Biochemist: The target is a DUF3768 domain-containing protein from an uncultured Tateyamaria species, and the binder is a nanobody.

Target sequence: MPDKATQIIQDANDRFRRGEPGILGQIVLTLGIAGTLEETGGAPLDVIAIVQAFDTFTEDDGPYGTHEFGSFQFAGEACFWKIDLYDNRLECGSPEATDLSKTTRVLTIMLASEY

Starting nanobody: DVQLVESGGGLVQPGGSLRLSCAASGRISSNNGMGWFRQAPGKEREFVVAIIGGRTIYDAVSLEGRFTISRDNAKNTVYLQINSLRPEDTAVYYCASLSNVIYNGGRLRYVPEYWGQGTLVTVSS

In silico complex, binder last:
């Protein structure tokens, strides 16, 4: 069973990934994803919606159980998403990952070939 | 590493046209993004237009139709055609290679990685 710190981080990661308000962060699309969207005539929300709906976590996606990584398919391409936890200046890792007021998340969506 | 060298700036009359060039040294893959930015006197550098995977992406509606980006892969060169020039277009124009796109509030922001030295465009008033 994950400890309380892991569950706090997991809950915050899930809420941020789902687009819930009140969690500091930003979404980054790699150039590979942007190019795929241009080639297929898609919009950024098309790929973001898939990541928001993601619920198939496995041990390969994160051994600590924080829901910080996942793999999915988009437009026939193998893709990954990941969440990194930074300090609020985006300079270093978060000084306290369980403290939302000191943590800024970056959700990156990428082609698997870009990982 | 990539080195970028802009050229083609100069003095033009309002309503005129100008074509800027950005010659790149180093490998730029077909999926790498290239963009043009500009910095007017006393203002912050701002995005103008980008090309990713051979397709053009305009980020500012007011510039659409006046600014056209194109790429010549054989020459490893990106061009910016500027039409219907206005005095407000006076700025140093920079080309840049792009690394990522940030999605925030329904808008895309292209993140520069390498910059050229800039080329000055002056539109007489």
């Amino acid at each position: 069973m994950p400890d309380k710190a892991t569950q706090i981080i997991q809950d915050a990661n899930d809420r941020f990934r789902r687009g819930e308000p009140g969690i500091l962060g930003q979404i980054v699309l790699t150039l590979g994803i942007a190019g795929t969207l241009e080639e297929t005539g898609g919009a950024p929300l098309d790929v973001i919606a898939i990541v928001q709906a993601f619920d198939t976590f496995t041990e390969d996606d994160g051994p600590y159980g924080t829901h910080e990584f996942g793999s999915f398919q988009f437009a026939g391409e193998a893709c990954f998403w990941k969440i990194d936890l930074y300090d609020n200046r985006l300079e270093c890792g978060s000084p306290e990952a369980t403290d939302l007021s000191k943590t800024t998340r970056v959700l990156t969506i990428m082609l698997a070939s870009e990982y | 590493d990539v080195q970028l060298v802009e050229s083609g700036g100069g003095l033009v009359q309002p309503g005129g046209s100008l074509r800027l060039s950005c010659a790149a040294s180093g490998r730029i893959s077909s999926n790498n993004g290239m963009g043009w930015f500009r910095q007017a006197p006393g203002k912050e550098r701002e995005f103008v237009v980008a090309i990713i995977g051979g397709r053009t992406i305009y980020d500012a509606v007011s510039l659409e139709g006046r600014f056209t980006i194109s790429r010549d892969n054989a020459k490893n060169t990106v061009y910016l055609q500027i039409n219907s020039l206005r005095p407000e277009d006076t700025a140093v124009y920079y080309c840049a290679s792009l690394s990522n796109v940030i999605y925030n509030g329904g808008r895309l922001r292209y993140v520069p990685e390498y910059w050229g030295q800039g080329t000055l465009v002056t539109v007489s008033s």

What does the site look like?

Structural biologist: It centers on a strand from Gln26 to Thr30 and a helical stretch from Leu31 to Glu39. A loop leads on to the helix bearing Pro44, Leu45 and Ile48, and Glu114 lies nearby. Numbering is sequential along each chain, not by an antibody scheme. All structures and binding effects here are computed, not measured.

Biochemist: Each trial alters the parent, the best design so far. What does L108V do to the starting nanobody?

Structural biologist: The predicted effect is positive, so this becomes the parent. The starting design has no reliable placement on the target, whereas the variant docks with its CDR3 Val108 grazing target Pro44. A shorter hydrophobic side chain may fit better there, though so light a contact explains little.

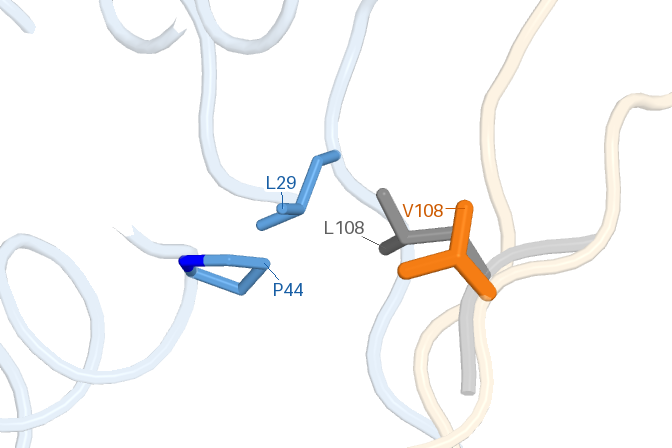
L108V near target Leu29 and Pro44, with the old side chain gray, the new one orange and target residues blue. The close-ups each come from a single predicted structure, whose polar contacts are dashed; some don't hold up in repeat predictions, and the text doesn't count them.

Biochemist: What about N32Y/R55G/S99G/V101A?

Structural biologist: Computed binding goes down, and the docking becomes uncertain. In the parent, CDR2 Arg55 forms a salt bridge with target Glu39, which glycine cannot do. In CDR3, Ser99 brushes target Leu31, and Val101 rests against target Leu29 with a backbone hydrogen bond to it. CDR1 Asn32 has no consistent partner. No single swap can be blamed.

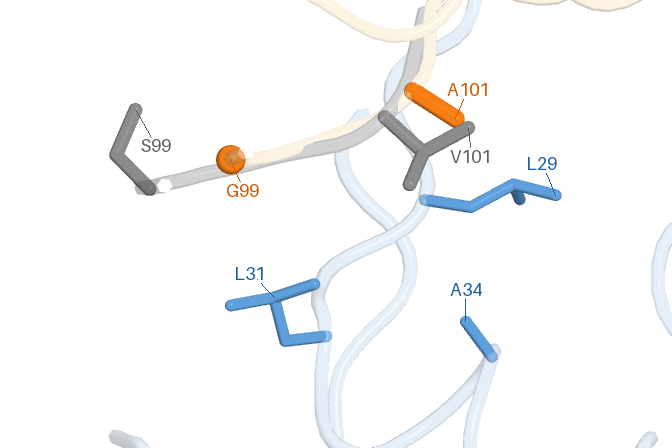
V101A and S99G with target Leu29, Leu31 and Ala34.

Biochemist: And Y103T, in CDR3?

Structural biologist: It ranks lower. The parent's Tyr103 hydrogen-bonds backbone to backbone with target Ile27 and lies against target Pro44, Leu45 and Ile48. Threonine is probably too small to cover that hydrophobic patch, and the variant finds no dependable position.

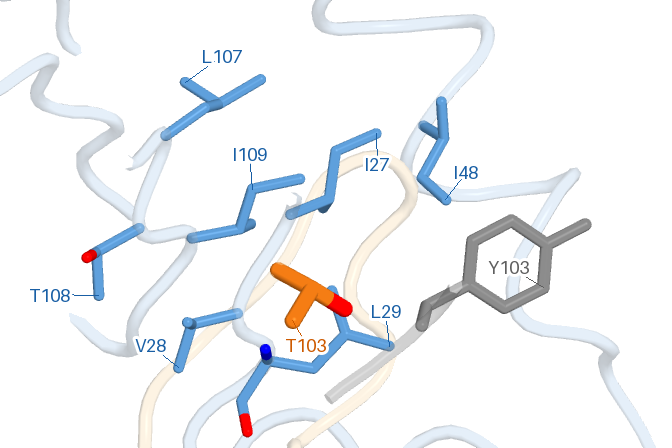
Y103T overlaid on the parent's pose, near target Ile27, Leu29 and Ile48.

Biochemist: How does I52V fare?

Structural biologist: It is predicted to weaken binding. Ile52, in CDR2, leans on target Leu31. Valine is similar but one carbon shorter, and the binding mode is no longer clear, suggesting that reach matters here.

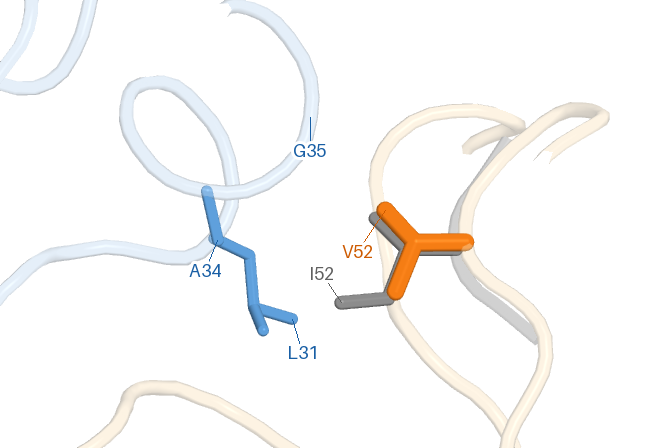
I52V overlaid on the parent's pose, beside target Leu31, Ala34 and Gly35.

Biochemist: What happens with Y103L?

Structural biologist: Predicted affinity decreases sharply, and the complex is poorly defined. Leucine is hydrophobic, like the target's Pro44, Leu45 and Ile48, but lacks tyrosine's length and flat face. Hydrophobicity alone seems insufficient.

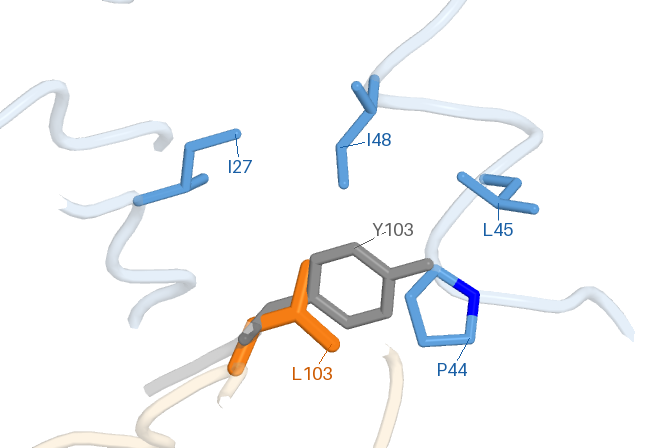
Y103L with target Ile27, Pro44, Leu45 and Ile48.

Biochemist: And Y103F?

Structural biologist: The predicted effect is negative, again without a trustworthy placement. Phenylalanine keeps the ring and drops only the hydroxyl, so that group appears to matter. The contacts don't show why, since Tyr103 bonds to target Ile27 through its backbone.

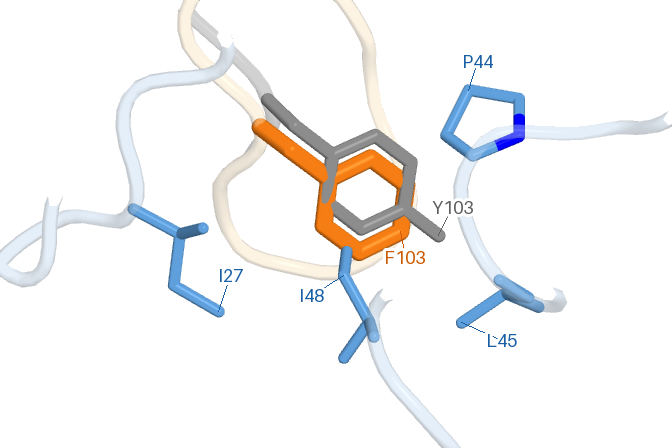
Y103F with target Ile27, Pro44, Leu45 and Ile48.

Biochemist: What does N31R do in CDR1?

Structural biologist: Computed binding goes down. The binder's Asn31 sits against target Leu31 and hydrogen-bonds to target Glu114. Arginine might seem a natural partner for glutamate, but the variant doesn't settle on the target. Perhaps it is too long for a spot that a short amide fits.

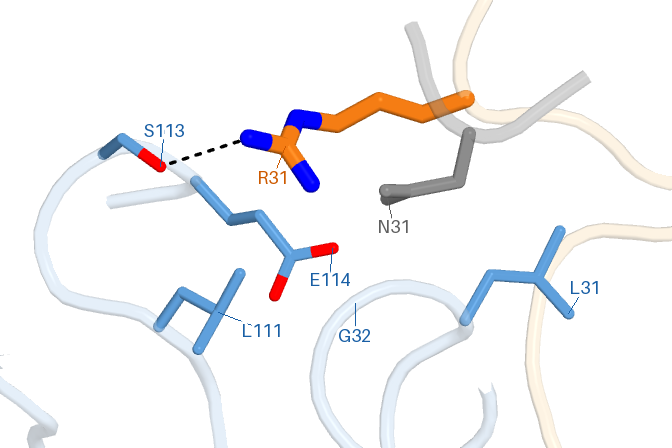
N31R near target Leu31, Gly32 and Glu114.

Biochemist: How about G33D?

Structural biologist: That variant ranks lower, with its orientation unresolved. Gly33, at the end of CDR1, just touches target Leu31. Aspartate adds bulk and charge beside a hydrophobic side chain, and either could be unwelcome.

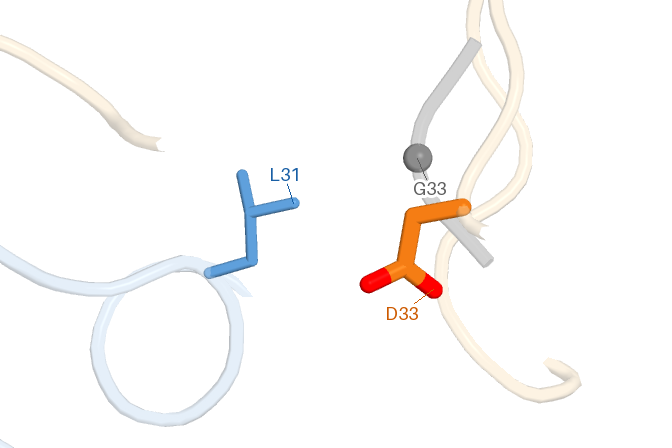
G33D beside target Leu31.

Biochemist: And S29Y?

Structural biologist: Predicted affinity decreases. The binder's Ser29, also in CDR1, only skims target Leu31. A ring could in principle add contact, but the docking turns unreliable, so there may be no room for one.

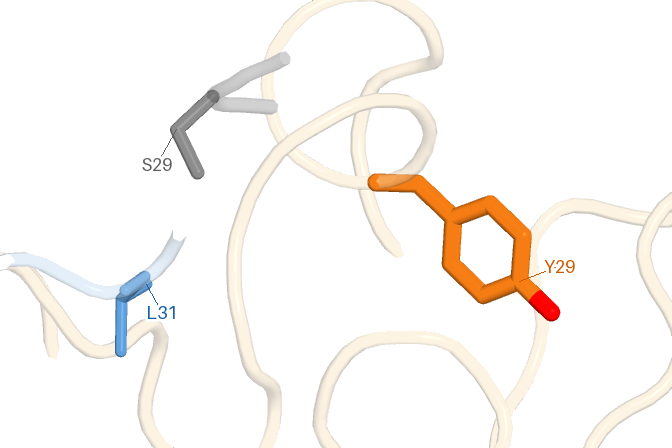
S29Y overlaid on the parent's pose, near target Leu31.

Biochemist: What comes of N100M, in CDR3?

Structural biologist: It is predicted to weaken binding greatly. Asn100 nestles against Val28 on the target strand, and with methionine no convincing complex emerges. Although valine is a hydrophobic neighbor, a compact polar residue may better maintain the loop's shape here.

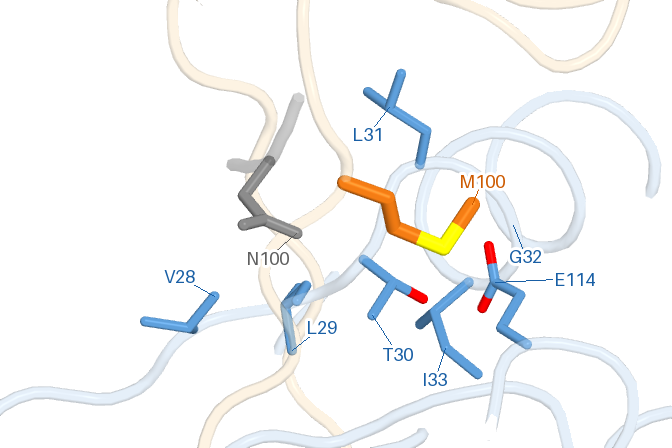
N100M overlaid on the parent's pose, near target Val28, Leu29 and Thr30.

Biochemist: What about Y103M?

Structural biologist: Computed binding goes down steeply, and the placement is uncertain. Flexible methionine apparently cannot replace tyrosine over target Pro44, Leu45 and Ile48. All the replacements tried lack the combination of ring and hydroxyl, though the contacts don't explain why threonine suffers less than leucine or methionine.

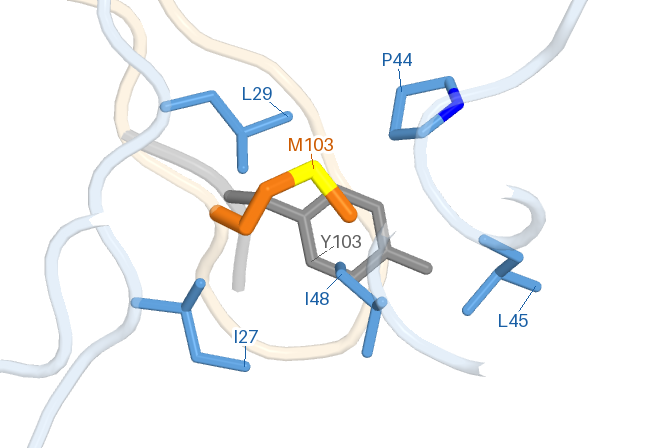
Y103M with target Ile27, Leu29, Pro44, Leu45 and Ile48.

Biochemist: How does I57N turn out, in CDR2?

Structural biologist: It ranks higher and becomes the parent. Neither isoleucine nor asparagine holds a steady contact here, but the neighbors shift. Binder Ile52 now also meets target Ala34, while binder Thr56 leaves target Glu38 and binder Tyr58 loses its hydrogen bond to the Ala34 backbone. The benefit seems indirect, perhaps a reseating of CDR2.

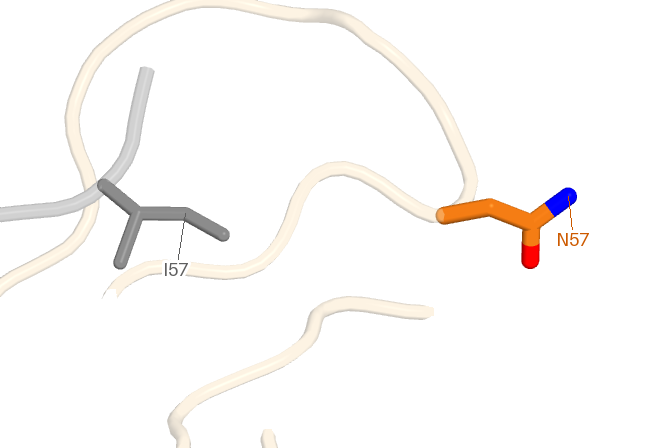
I57N, with the previous binder overlaid on the variant's pose.

Biochemist: And G33D/G54T/Y58S/I102L?

Structural biologist: The predicted effect is strongly negative, with no settled binding mode. In the parent, Tyr58 lies against target Glu38, CDR3 Ile102 against target Gln26, and Gly33 lightly against target Leu31. CDR2 Gly54 has no regular partner. G33D was unfavorable alone on an earlier parent, but losing a ring, reshaping position 102 or stiffening CDR2 could also contribute.

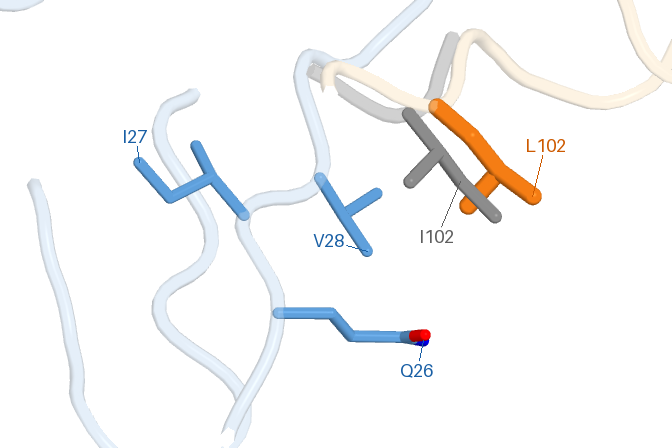
I102L beside target Gln26, Ile27 and Val28.

Biochemist: What does G33L/I52H/G54K/V108L do?

Structural biologist: Predicted affinity decreases substantially, and the docking is unreliable. Polar histidine replaces Ile52 against target Leu31 and Ala34. Large side chains replace Gly33, next to target Leu31, and Gly54, which has no steady contact. Position 108, by target Pro44, reverts to the less favored leucine. The trial cannot separate these effects.

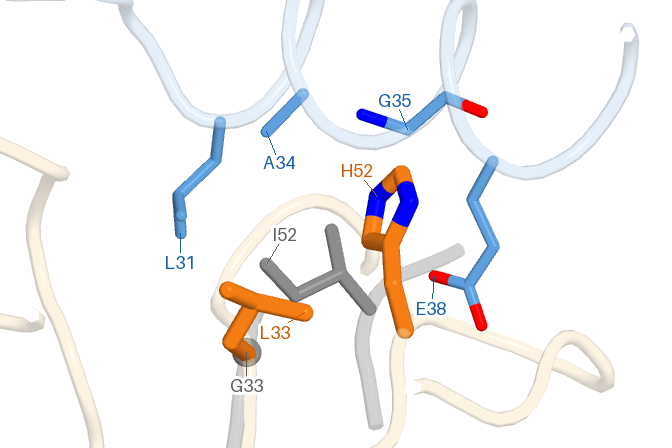
I52H and G33L overlaid on the parent's pose, near target Leu31, Ala34, Gly35 and Glu38.

Biochemist: How about S99K?

Structural biologist: Computed binding goes up, making this the parent. Lys99 only brushes target Leu31, just as serine did, so the contacts don't account for the gain. Positive charge might suit this acidic target generally, but the lysine forms no salt bridge with it.

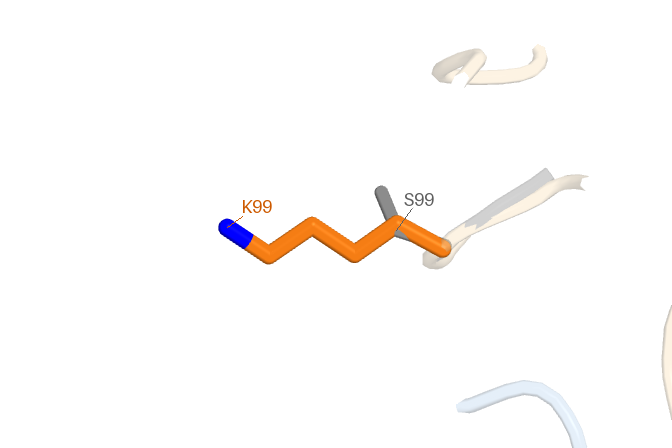
S99K in the binder's CDR3.

Biochemist: And R55I/N57A/Y58R/V101A?

Structural biologist: The set is predicted to strengthen binding, and it carries forward. In this parent, Arg55 touches target Glu39 and hydrogen-bonds to its backbone, while Asn57 and Tyr58 have no steady partners. Afterward, Ile55 lies along target Glu38 and Glu39, and Ala57 meets Glu38. Arg58 forms a salt bridge with Glu38 and a hydrogen bond to the backbone of target Gly42.

Plausibly, the nonpolar residues cover the glutamates' carbon chains while arginine pairs with the charge, but no swap is isolated. Ala101 keeps valine's backbone bond to target Leu29, which needs no particular side chain. V101A was also in a set that ranked lower, so a group's result is no verdict on each member.

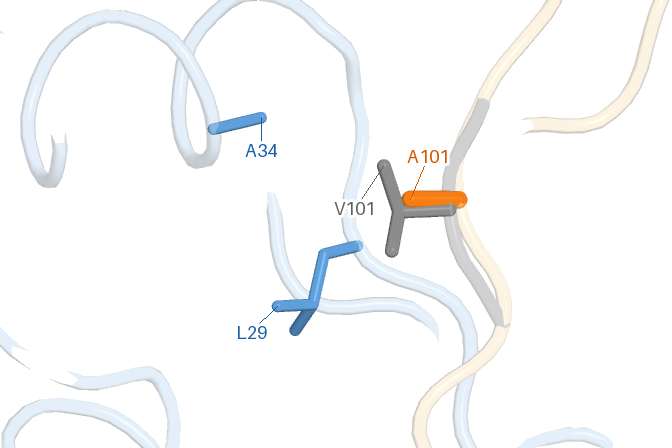
V101A with target Leu29 and Ala34.

Biochemist: What happens with N32D?

Structural biologist: Predicted affinity is essentially unchanged, so the parent stays. Asn32 has no consistent contact, and the similarly sized aspartate merely grazes target Leu31. This peripheral CDR1 position seems to tolerate the charge.

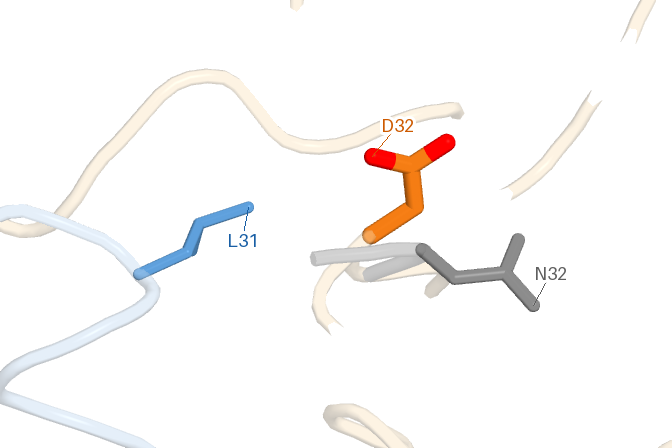
N32D near target Leu31.

Biochemist: And I52P?

Structural biologist: It ranks far lower and has no dependable placement. In this parent, Ile52 rests on target Ala34. Proline shortens the side chain and constrains the backbone, which may distort CDR2. Together with the valine result, that suggests isoleucine's full reach suits this helix.

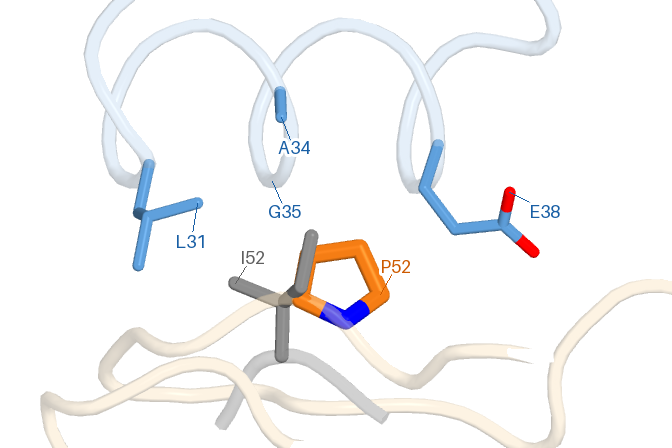
I52P with target Leu31, Ala34, Gly35 and Glu38.

Biochemist: Which design is best overall?

Structural biologist: The one carrying R55I/I57A/Y58R/S99K/V101A/L108V relative to the start, with position 57 having passed through asparagine. It ranks far higher than the starting nanobody and its predicted interface is confident, though whether it really binds is unknown.

Final sequence: DVQLVESGGGLVQPGGSLRLSCAASGRISSNNGMGWFRQAPGKEREFVVAIIGGITARDAVSLEGRFTISRDNAKNTVYLQINSLRPEDTAVYYCASLKNAIYNGGRVRYVPEYWGQGTLVTVSS

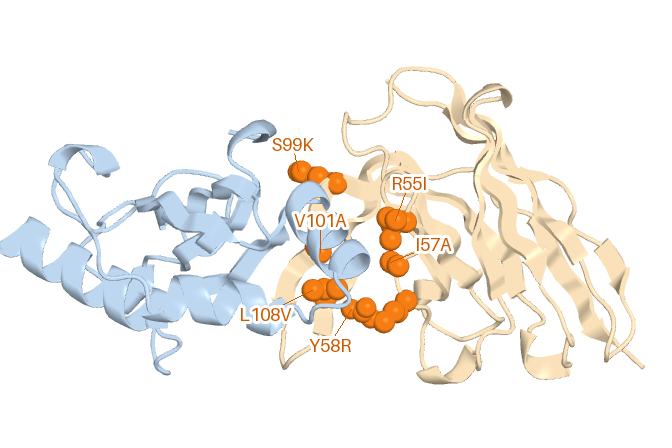
The final complex, with the target pale blue, the binder pale orange and side chains that differ from the start as orange spheres.

Biochemist: So what does this target want from a binder?

Structural biologist: The predictions favor a CDR3 that runs along the target strand, with backbone hydrogen bonds from binder positions 101 and 103 to target Leu29 and Ile27. Alanine suffices at 101, but 103 calls for tyrosine, lying over target Ile27, Pro44 and Ile48. Compact Asn100 suits target Val28, valine is preferred to leucine at 108 beside target Pro44, and lysine is favored at 99 for unclear reasons.

Around target Leu31, the modelled interface uses the binder's hydrophobic Leu98 and Tyr110, neither varied here, and its Asn31, which also bonds to target Glu114. In CDR2, the predictions favor isoleucine at 52 against target Ala34 and, as a group, nonpolar Ile55 and Ala57 with positively charged Arg58 around target Glu38 and Glu39.

They argue against replacing the binder's Tyr103, even with phenylalanine, shortening Ile52, or putting methionine at 100. In CDR1, they disfavor larger side chains at 29, 31 and 33, where small residues appear to fit best around target Leu31.